# Variants of a minibinder against a sensor histidine kinase

The target is a two-component sensor histidine kinase from Planctomycetota.

Target sequence: MSHLWIDPNSCESLAILVESVASVLLTQNPAPICLEVDIDSSIKLPANPNQTVDLIRSMVIQAVAEMTDGGELTITAVDAPGGLELEVADTGRAVELRETRIPFAVAAVGARIHWQNCPQGGAAATVVFRPEQGAARIAA

Starting binder sequence: YEKPPLEKDGRRGPLFLVIKTDDPKHKEDMVEFFENLARAGGLDVEIEYDKKERTLYIELYKRLGKNN

The predicted pose of the binder on its target:
């Protein structure tokens, strides 16, 4: 982490942080993983930069642990009415075979997380962040 | 553009990355980031942008070297 070329404290884009943080982790992984990121560049960080980096790291590490021989990792985000959703899908074991503990980084930002099996194999972890400061409630 | 194999020319790549974007700044920032990452890690990098699919493709792979 000390060698990131993007300063997380000056980055406002979730897409950039996901792409940079996940890529560094995957280049260190002994097995080859194909990464796809589909996050609109306008989506802002759901928490402070350090918390966001910790959350991304935790989700990626957890998914990669399920793909010991390599595989595919797909990261998407959508700004839904119920809050921002960040999904990390892998091609590893079914959810029933995993230790699906809530990462501290998810709990630290007050977000919720759930896991689902993917129809084609593997599983997805979805983090649902709290809506920003009630501003969306007021506008509604 | 077809996804290339994770092994290429006898070189194992640590990463094949697909970024969906039509934002020029996003593309520029990520091109620069991965060029720097490859340089620092002693890796080769190939980057291609498919304008029709609005998709940035990045391959990082181990440099071919007989003394490695």
């Amino acid at each position: 982490m000390s060698h990131l070329w993007i300063d997380p404290n000056s980055c406002e884009s979730l897409a950039i942080l996901v792409e940079s943080v996940a890529s560094v982790l995957l280049t260190q992984n002994p097995a080859p993983i194909c990464l796809e990121v589909d996050i609109d560049s306008s989506i802002k960080l759901p928490a402070n930069p350090n918390q966001t980096v910790d959350l991304i790291r935790s989700m990626v590490i957890q998914a990669v642990a399920e793909m010991t021989d390599g595989g595919e990792l797909t990261i998407t985000a959508v700004d839904a009415p119920g809050g921002l959703e960040l999904e990390v899908a892998d091609t590893g074991r079914a959810v029933e075979l995993r230790e699906t503990r809530i990462p501290f980084a998810v709990a630290a930002v007050g977000a919720r997380i759930h896991w689902q099996n993917c129809p084609q194999g593997g599983a997805a972890a979805t983090v649902v962040f709290r809506p920003e400061q009630g501003a969306a409630r007021i506008a509604a | 553009y077809e996804k290339p194999p994770l092994e290429k020319d006898g070189r194992r790549g640590p990463l094949f990355l697909v970024i969906k974007t039509d934002d020029p700044k996003h593309k520029e920032d990520m091109v620069e980031f991965f060029e720097n990452l490859a340089r620092a890690g002693g890796l080769d990098v190939e980057i291609e942008y498919d304008k029709k699919e609005r998709t940035l493709y990045i391959e990082l792979y181990k440099r071919l070297g007989k003394n490695n």

All structures and binding effects here are computed rather than measured, and may be mistaken.

1. Binder G41, in the first helix, has no lasting contact with the target. Is the binder improved by G41L?

Prediction: It appears so, and this candidate becomes the running best. L41 rests against target T27, and binder L37 gains contact with target V24. Leucine probably supplies nonpolar packing against the target helix that glycine cannot, and may also steady the binder's helix.

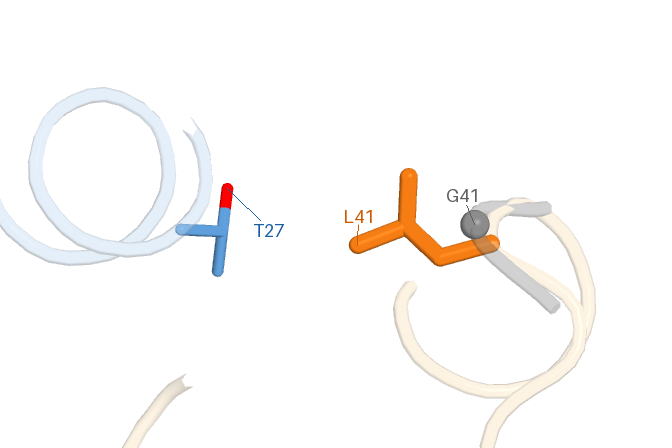
G41L beside target T27, with the old side chain gray, the new one orange and target residues blue. The close-ups each come from a single predicted structure, whose polar contacts are dashed; the discussion ignores those that don't recur across predictions.

2. In the running best, loop residue K3 has no steady partner, while strand residue P14 touches target T27. Does the K3F, P14V candidate gain or lose affinity?

Prediction: It gains predicted affinity, and both changes are carried forward. F3 lies against target C34 and E72, and V14 keeps the T27 contact. The added packing may help, as may valine's better fit to a strand, but their effects cannot be separated here.

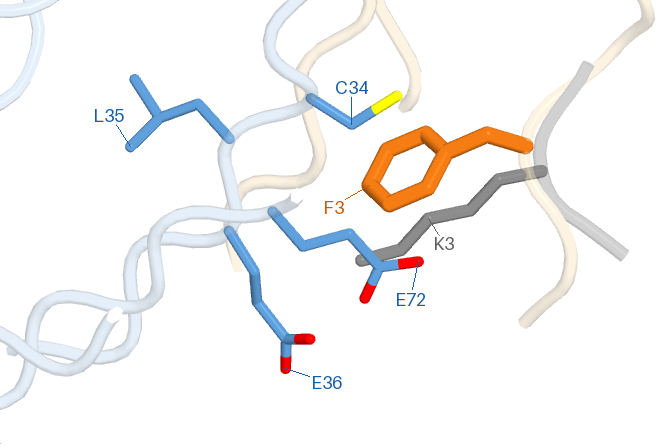
K3F with target C34, L35, E36 and E72.

3. Binder F16 touches target C34 and pairs its backbone with target L35, while binder F33 sits against target W5, I6 and S20. What do F16I and F33D do to the interaction?

Prediction: They greatly loosen the modelled interaction and are dropped. I16 preserves the strand contacts, but D33 only grazes target I6, and binder H26 loses its packing on target I16. Putting a charge in place of an aromatic ring beside nonpolar residues is the likelier cause.

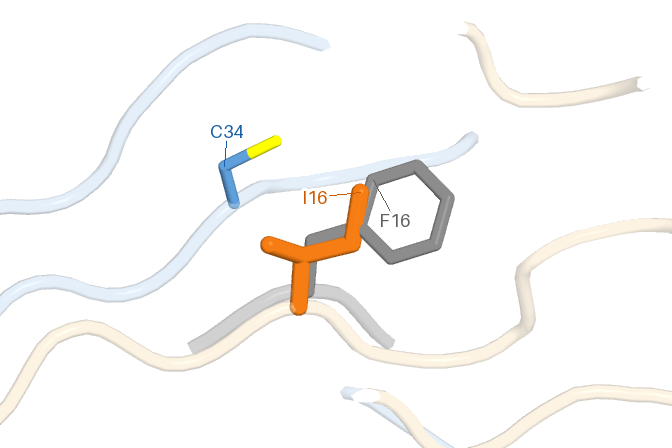
F16I beside target C34.

4. Binder L15, in the first strand, nestles against target helix residues S23, L26 and T27. How does the L15R candidate bind compared with the running best?

Prediction: It is expected to bind more weakly, so leucine stays. R15 touches target L26 and hydrogen bonds to the backbones of L26 and N29. Binder L17 picks up target S23, but binder V14 loses target T27. The new bonds apparently do not make up for leucine's compact nonpolar fit.

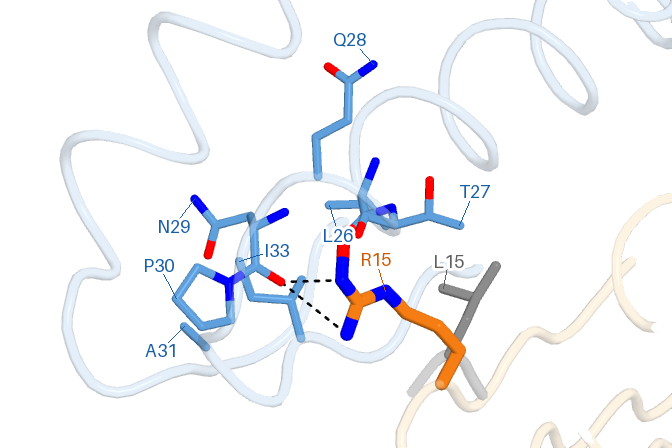
L15R among target residues including L26, T27 and N29.

5. Binder F16 meets target C34 and the backbone of L35, and binder A40 touches target L4. Is the binder improved by F16H with A40M?

Prediction: It appears not; computed binding is about the same, and neither change is kept. H16 retains both strand contacts, while M40 lies against target W5. Position 16 may be tolerant because its hydrogen bonding uses the backbone.

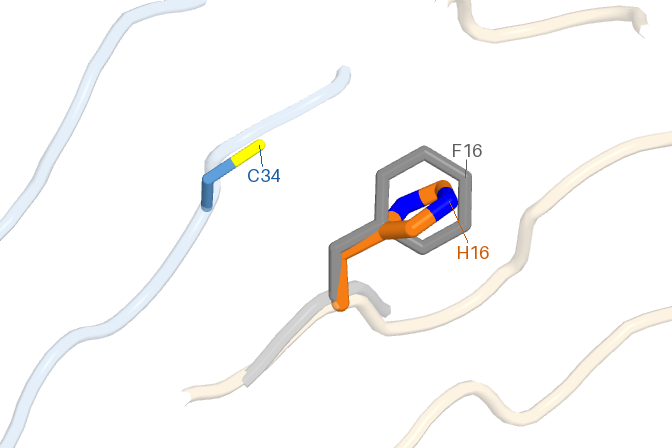
F16H beside target C34.

6. Binder L15 touches target S23, L26 and T27, binder F16 meets target C34 and L35, and binder L37 touches target V24. Does a candidate with L15F, F16S and L37R gain or lose affinity?

Prediction: It loses predicted affinity and is set aside. F15 adds target L35, S16 keeps the strand contacts, and R37 touches target W5 and V24 and hydrogen bonds to T27. However, binder V14 and L41 both leave T27, and binder F3 leaves target E72. The larger side chains may displace useful packing, though no single change can be blamed.

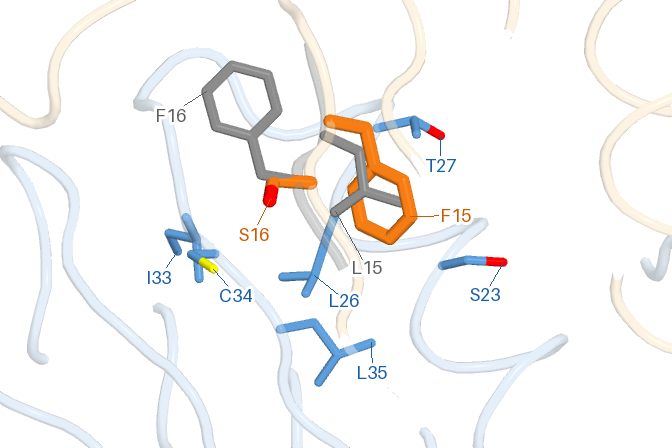
L15F and F16S with target S23, L26, T27, I33, C34 and L35.

7. Binder H26, in the first helix, fits against target I16, E19 and S41 and hydrogen bonds to E19. Binder D29 also touches target I16. What do H26Q and D29K do to the interaction?

Prediction: They loosen it in the model, and the running best stands. Q26 keeps the hydrogen bond but loses the packing, while K29 still touches I16. This suggests that the histidine ring's fit matters, although the charge reversal at position 29 could contribute.

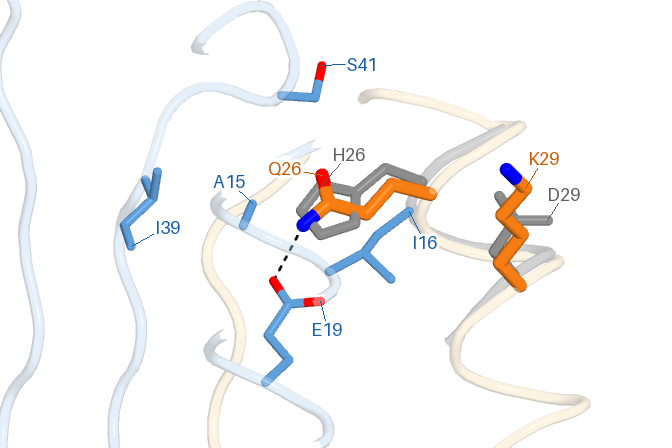
H26Q and D29K with target A15, I16, E19, I39 and S41.

8. Binder K20 pairs its backbone with target V37 and touches D38, while binder F34 touches target S23. How does the K20S, F34A candidate bind compared with the running best?

Prediction: It is expected to bind about as well, and is not adopted. S20 keeps both contacts. A34 no longer reaches the target, but binder F33 gains target S23 and V24, perhaps compensating for the missing ring.

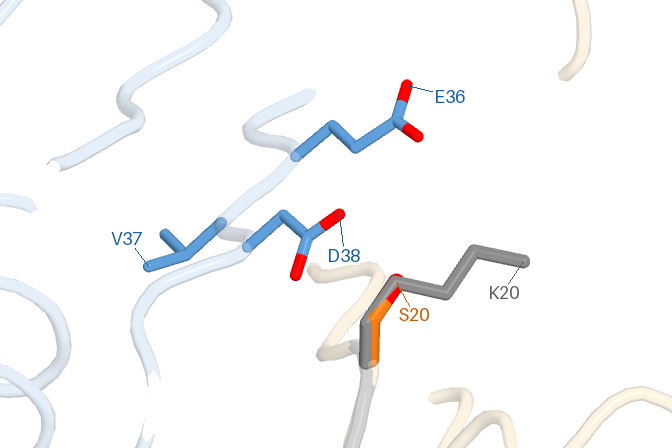
K20S with target E36, V37 and D38.

9. Binder F3 lies against target strand residues C34 and E72. Is the binder improved by F3R?

Prediction: It appears not; modelled binding hardly moves, and F3 stays in the running best. R3 only brushes target P32, C34 and G71, so the ring's packing seems to contribute little.

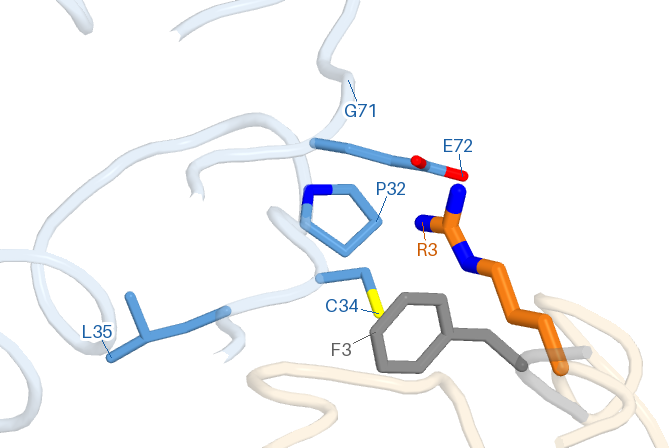
F3R with target P32, C34, L35, G71 and E72.

10. Binder V18 makes backbone hydrogen bonds with target L35 and V37 and touches E36. Binder helix residue E32 has no lasting target contact. Does the V18H, E32L candidate gain or lose affinity?

Prediction: Neither; predicted affinity is essentially unchanged, and the candidate is left behind. H18 reproduces valine's contacts, and L32 also finds no partner. The intact backbone pairing probably explains the tolerance.

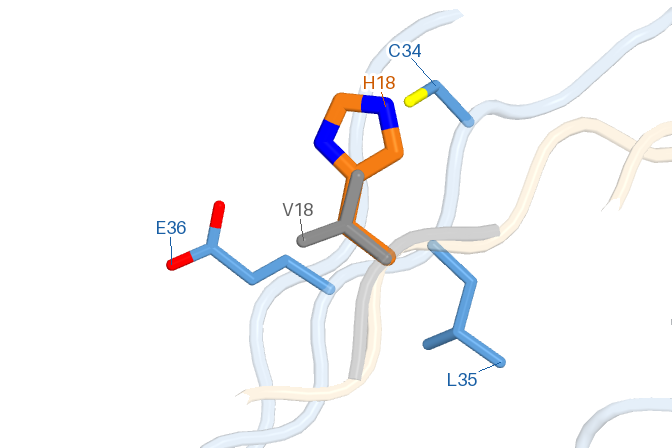
V18H with target C34, L35 and E36.

11. Binder L15 touches target S23, L26 and T27, and binder F34 also meets S23. What do L15M and F34W do to the interaction?

Prediction: They loosen the computed interaction sharply and are discarded. M15 keeps S23 and L26 but loses T27, while W34 stays on S23. So small a shift in contacts does not explain so large a loss, though crowding around S23 is possible.

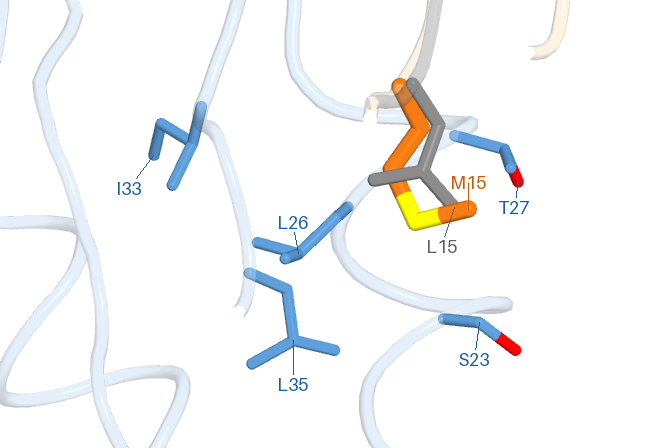
L15M with target S23, L26, T27, I33 and L35.

12. Binder F3 touches target C34 and E72. In the binder's first strand, G13 has no steady partner and L17 touches target L35. How does a candidate with F3R, G13L and L17V bind compared with the running best?

Prediction: It is expected to bind more tightly and becomes the running best. R3 forms a salt bridge with target E72, L13 grazes target P32, and V17 keeps L35, while binder L15 loses target T27. Since F3R alone makes little difference, the gain probably involves the other changes, which may stabilize the strand.

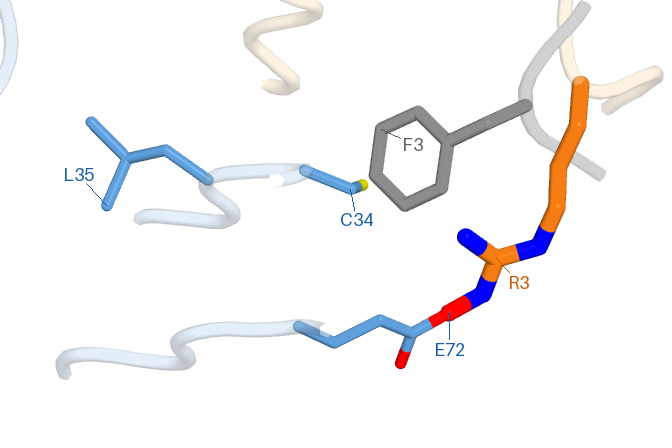
F3R with target C34, L35 and E72.

13. Binder R3 now rests against target E72 and forms a salt bridge with it. Is the binder improved by R3P?

Prediction: It appears not; predicted binding stays level, and arginine is retained. P3 has no lasting target contact, which suggests that the salt bridge is dispensable. Charge pairs often add little when water competes for both partners.

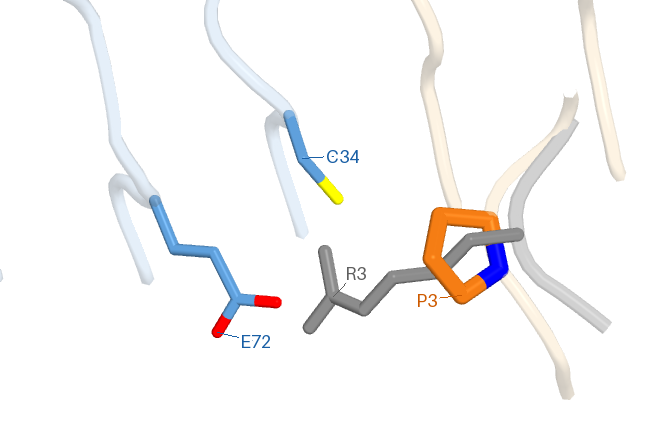
R3P with target C34 and E72.

14. Binder V18 pairs with target L35 and V37 and touches E36. Binder H26 meets target I16 and S41 and both touches and hydrogen bonds to E19. Does the V18Y, H26L candidate gain or lose affinity?

Prediction: It loses modelled affinity and is not kept. Y18 retains the pairing, adding packing against target C34 and L35 and a hydrogen bond to E36, and binder L15 regains target T27. Binder L26 touches target A15, I16 and S41 but not E19. Losing that polar partner plausibly outweighs the additions.

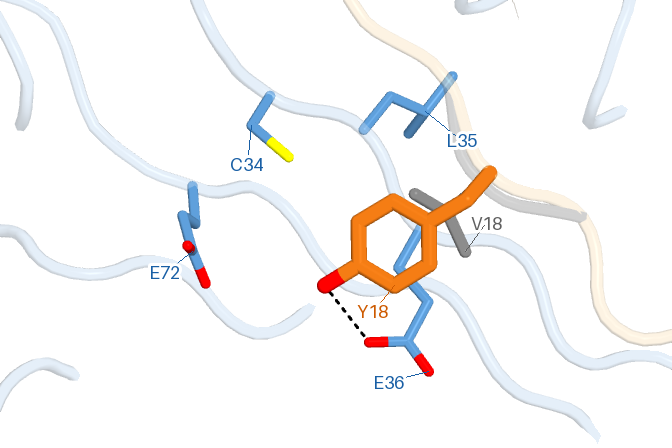
V18Y with target C34, L35, E36 and E72.

15. Binder R3 forms a salt bridge with target E72, and binder V17 touches target L35. What do R3K and V17A do to the interaction?

Prediction: Nothing notable; the computed interaction holds, and the running best is unchanged. K3 keeps the bridge and adds target C34, A17 still reaches L35, and binder L15 regains target T27. Lysine preserves the charge, and a small side chain seems sufficient at position 17.

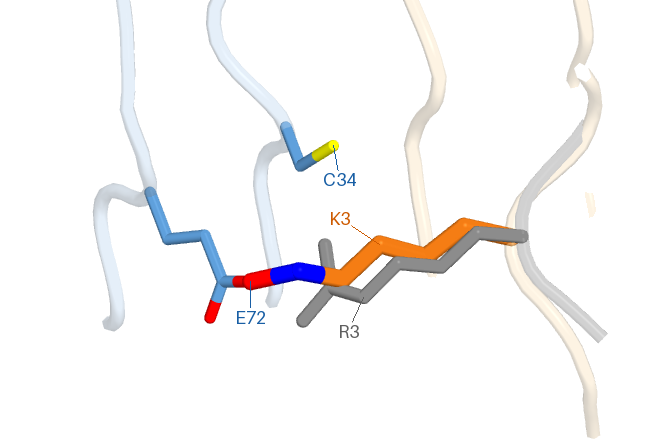
R3K with target C34 and E72.

16. Binder F34 reaches from the first helix to target S23. How does the F34M candidate bind compared with the running best?

Prediction: It is expected to bind much the same, so phenylalanine stays. M34 also touches S23, suggesting that this contact does not need an aromatic ring.

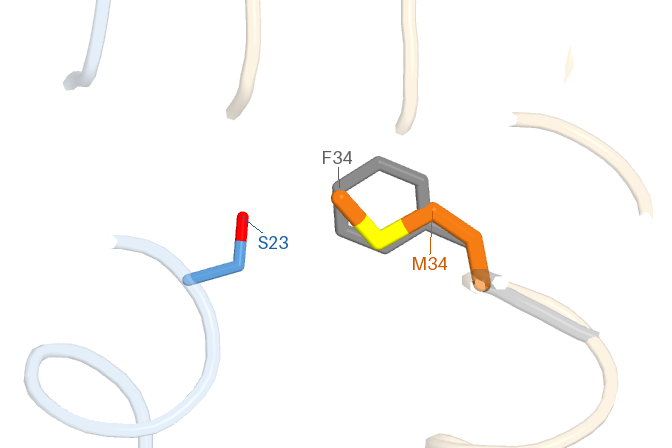
F34M beside target S23.

17. Binder L13 grazes target P32, binder L15 touches target S23 and L26, and binder H26 engages target I16, E19 and S41. Is the binder improved by L13Y, L15N and H26M together?

Prediction: It appears not; predicted binding worsens greatly, and all three are dropped. Y13 has no steady partner, N15 shifts to touch and hydrogen bond with target T27, and M26 meets only target A15. Binder L6 gains target P32 and binder F34 gains target E19, while the salt bridge from binder R3 breaks. Giving up both leucine's packing and histidine's hydrogen bond is the likely cost.

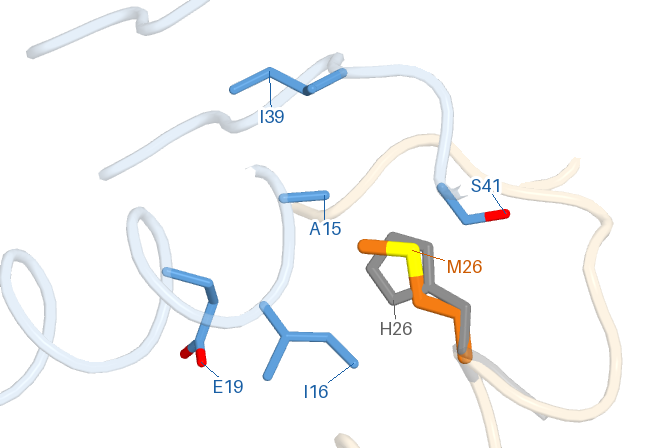
H26M with target A15, I16, E19, I39 and S41.

18. Binder F16 meets target C34 and the backbone of L35, while binder helix residue M30 lies against target I16 and E19. Does the F16V, M30Y candidate gain or lose affinity?

Prediction: It loses computed affinity and is set aside. V16 adds backbone pairing with target I33, and Y30 keeps methionine's partners. Binder L6 and L13 settle against target P32, and binder F33 reaches target E19, but binder H26 loses both its packing and its hydrogen bond there. The bulky tyrosine may push histidine away from E19.

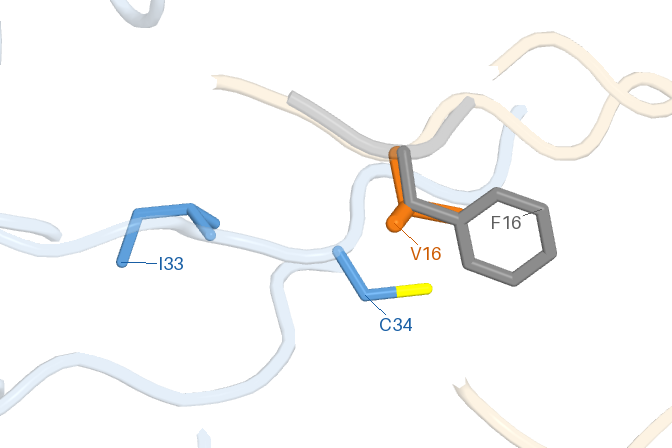
F16V with target I33 and C34.

The best design overall is candidate 12, which carries K3R, G13L, P14V, L17V and G41L relative to the start. It is predicted to bind far better than the starting binder, with a confidently modelled interface.

Final binder sequence: YERPPLEKDGRRLVLFVVIKTDDPKHKEDMVEFFENLARALGLDVEIEYDKKERTLYIELYKRLGKNN

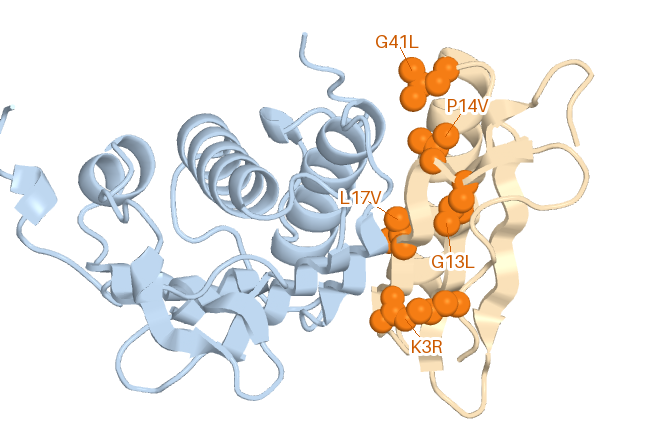
The final complex, with the target pale blue, the binder pale orange and side chains that differ from the start as orange spheres.

The predictions favor a binder that pairs a strand with target L35 and V37 through the backbone of positions 16, 18 and 20. Side chains there can vary: histidine at 16 or 18 and serine at 20 all appear in candidates with no predicted loss. Leucine at 13 and valine at 14 and 17 accompany gains, possibly by supporting the strand, though none is tested alone.

Against the target helix, the predictions favor leucine at binder position 41, beside target T27, and at position 15, beside target S23 and L26. They also appear to favor histidine at binder position 26, which combines packing with a hydrogen bond to target E19, a flexible methionine at 30, and phenylalanine at 33 against target W5 and I6. These last three preferences are inferred from combined changes.

The modelled losses argue against replacing binder L15 or H26, placing a charge at 33 or 37, or introducing bulkier rings at 30 or 34, although only L15R is isolated. Binder position 3 is permissive, and 34 tolerates smaller side chains. Extra hydrogen bonds do not appear to pay when they come at the expense of the fit along the target helix.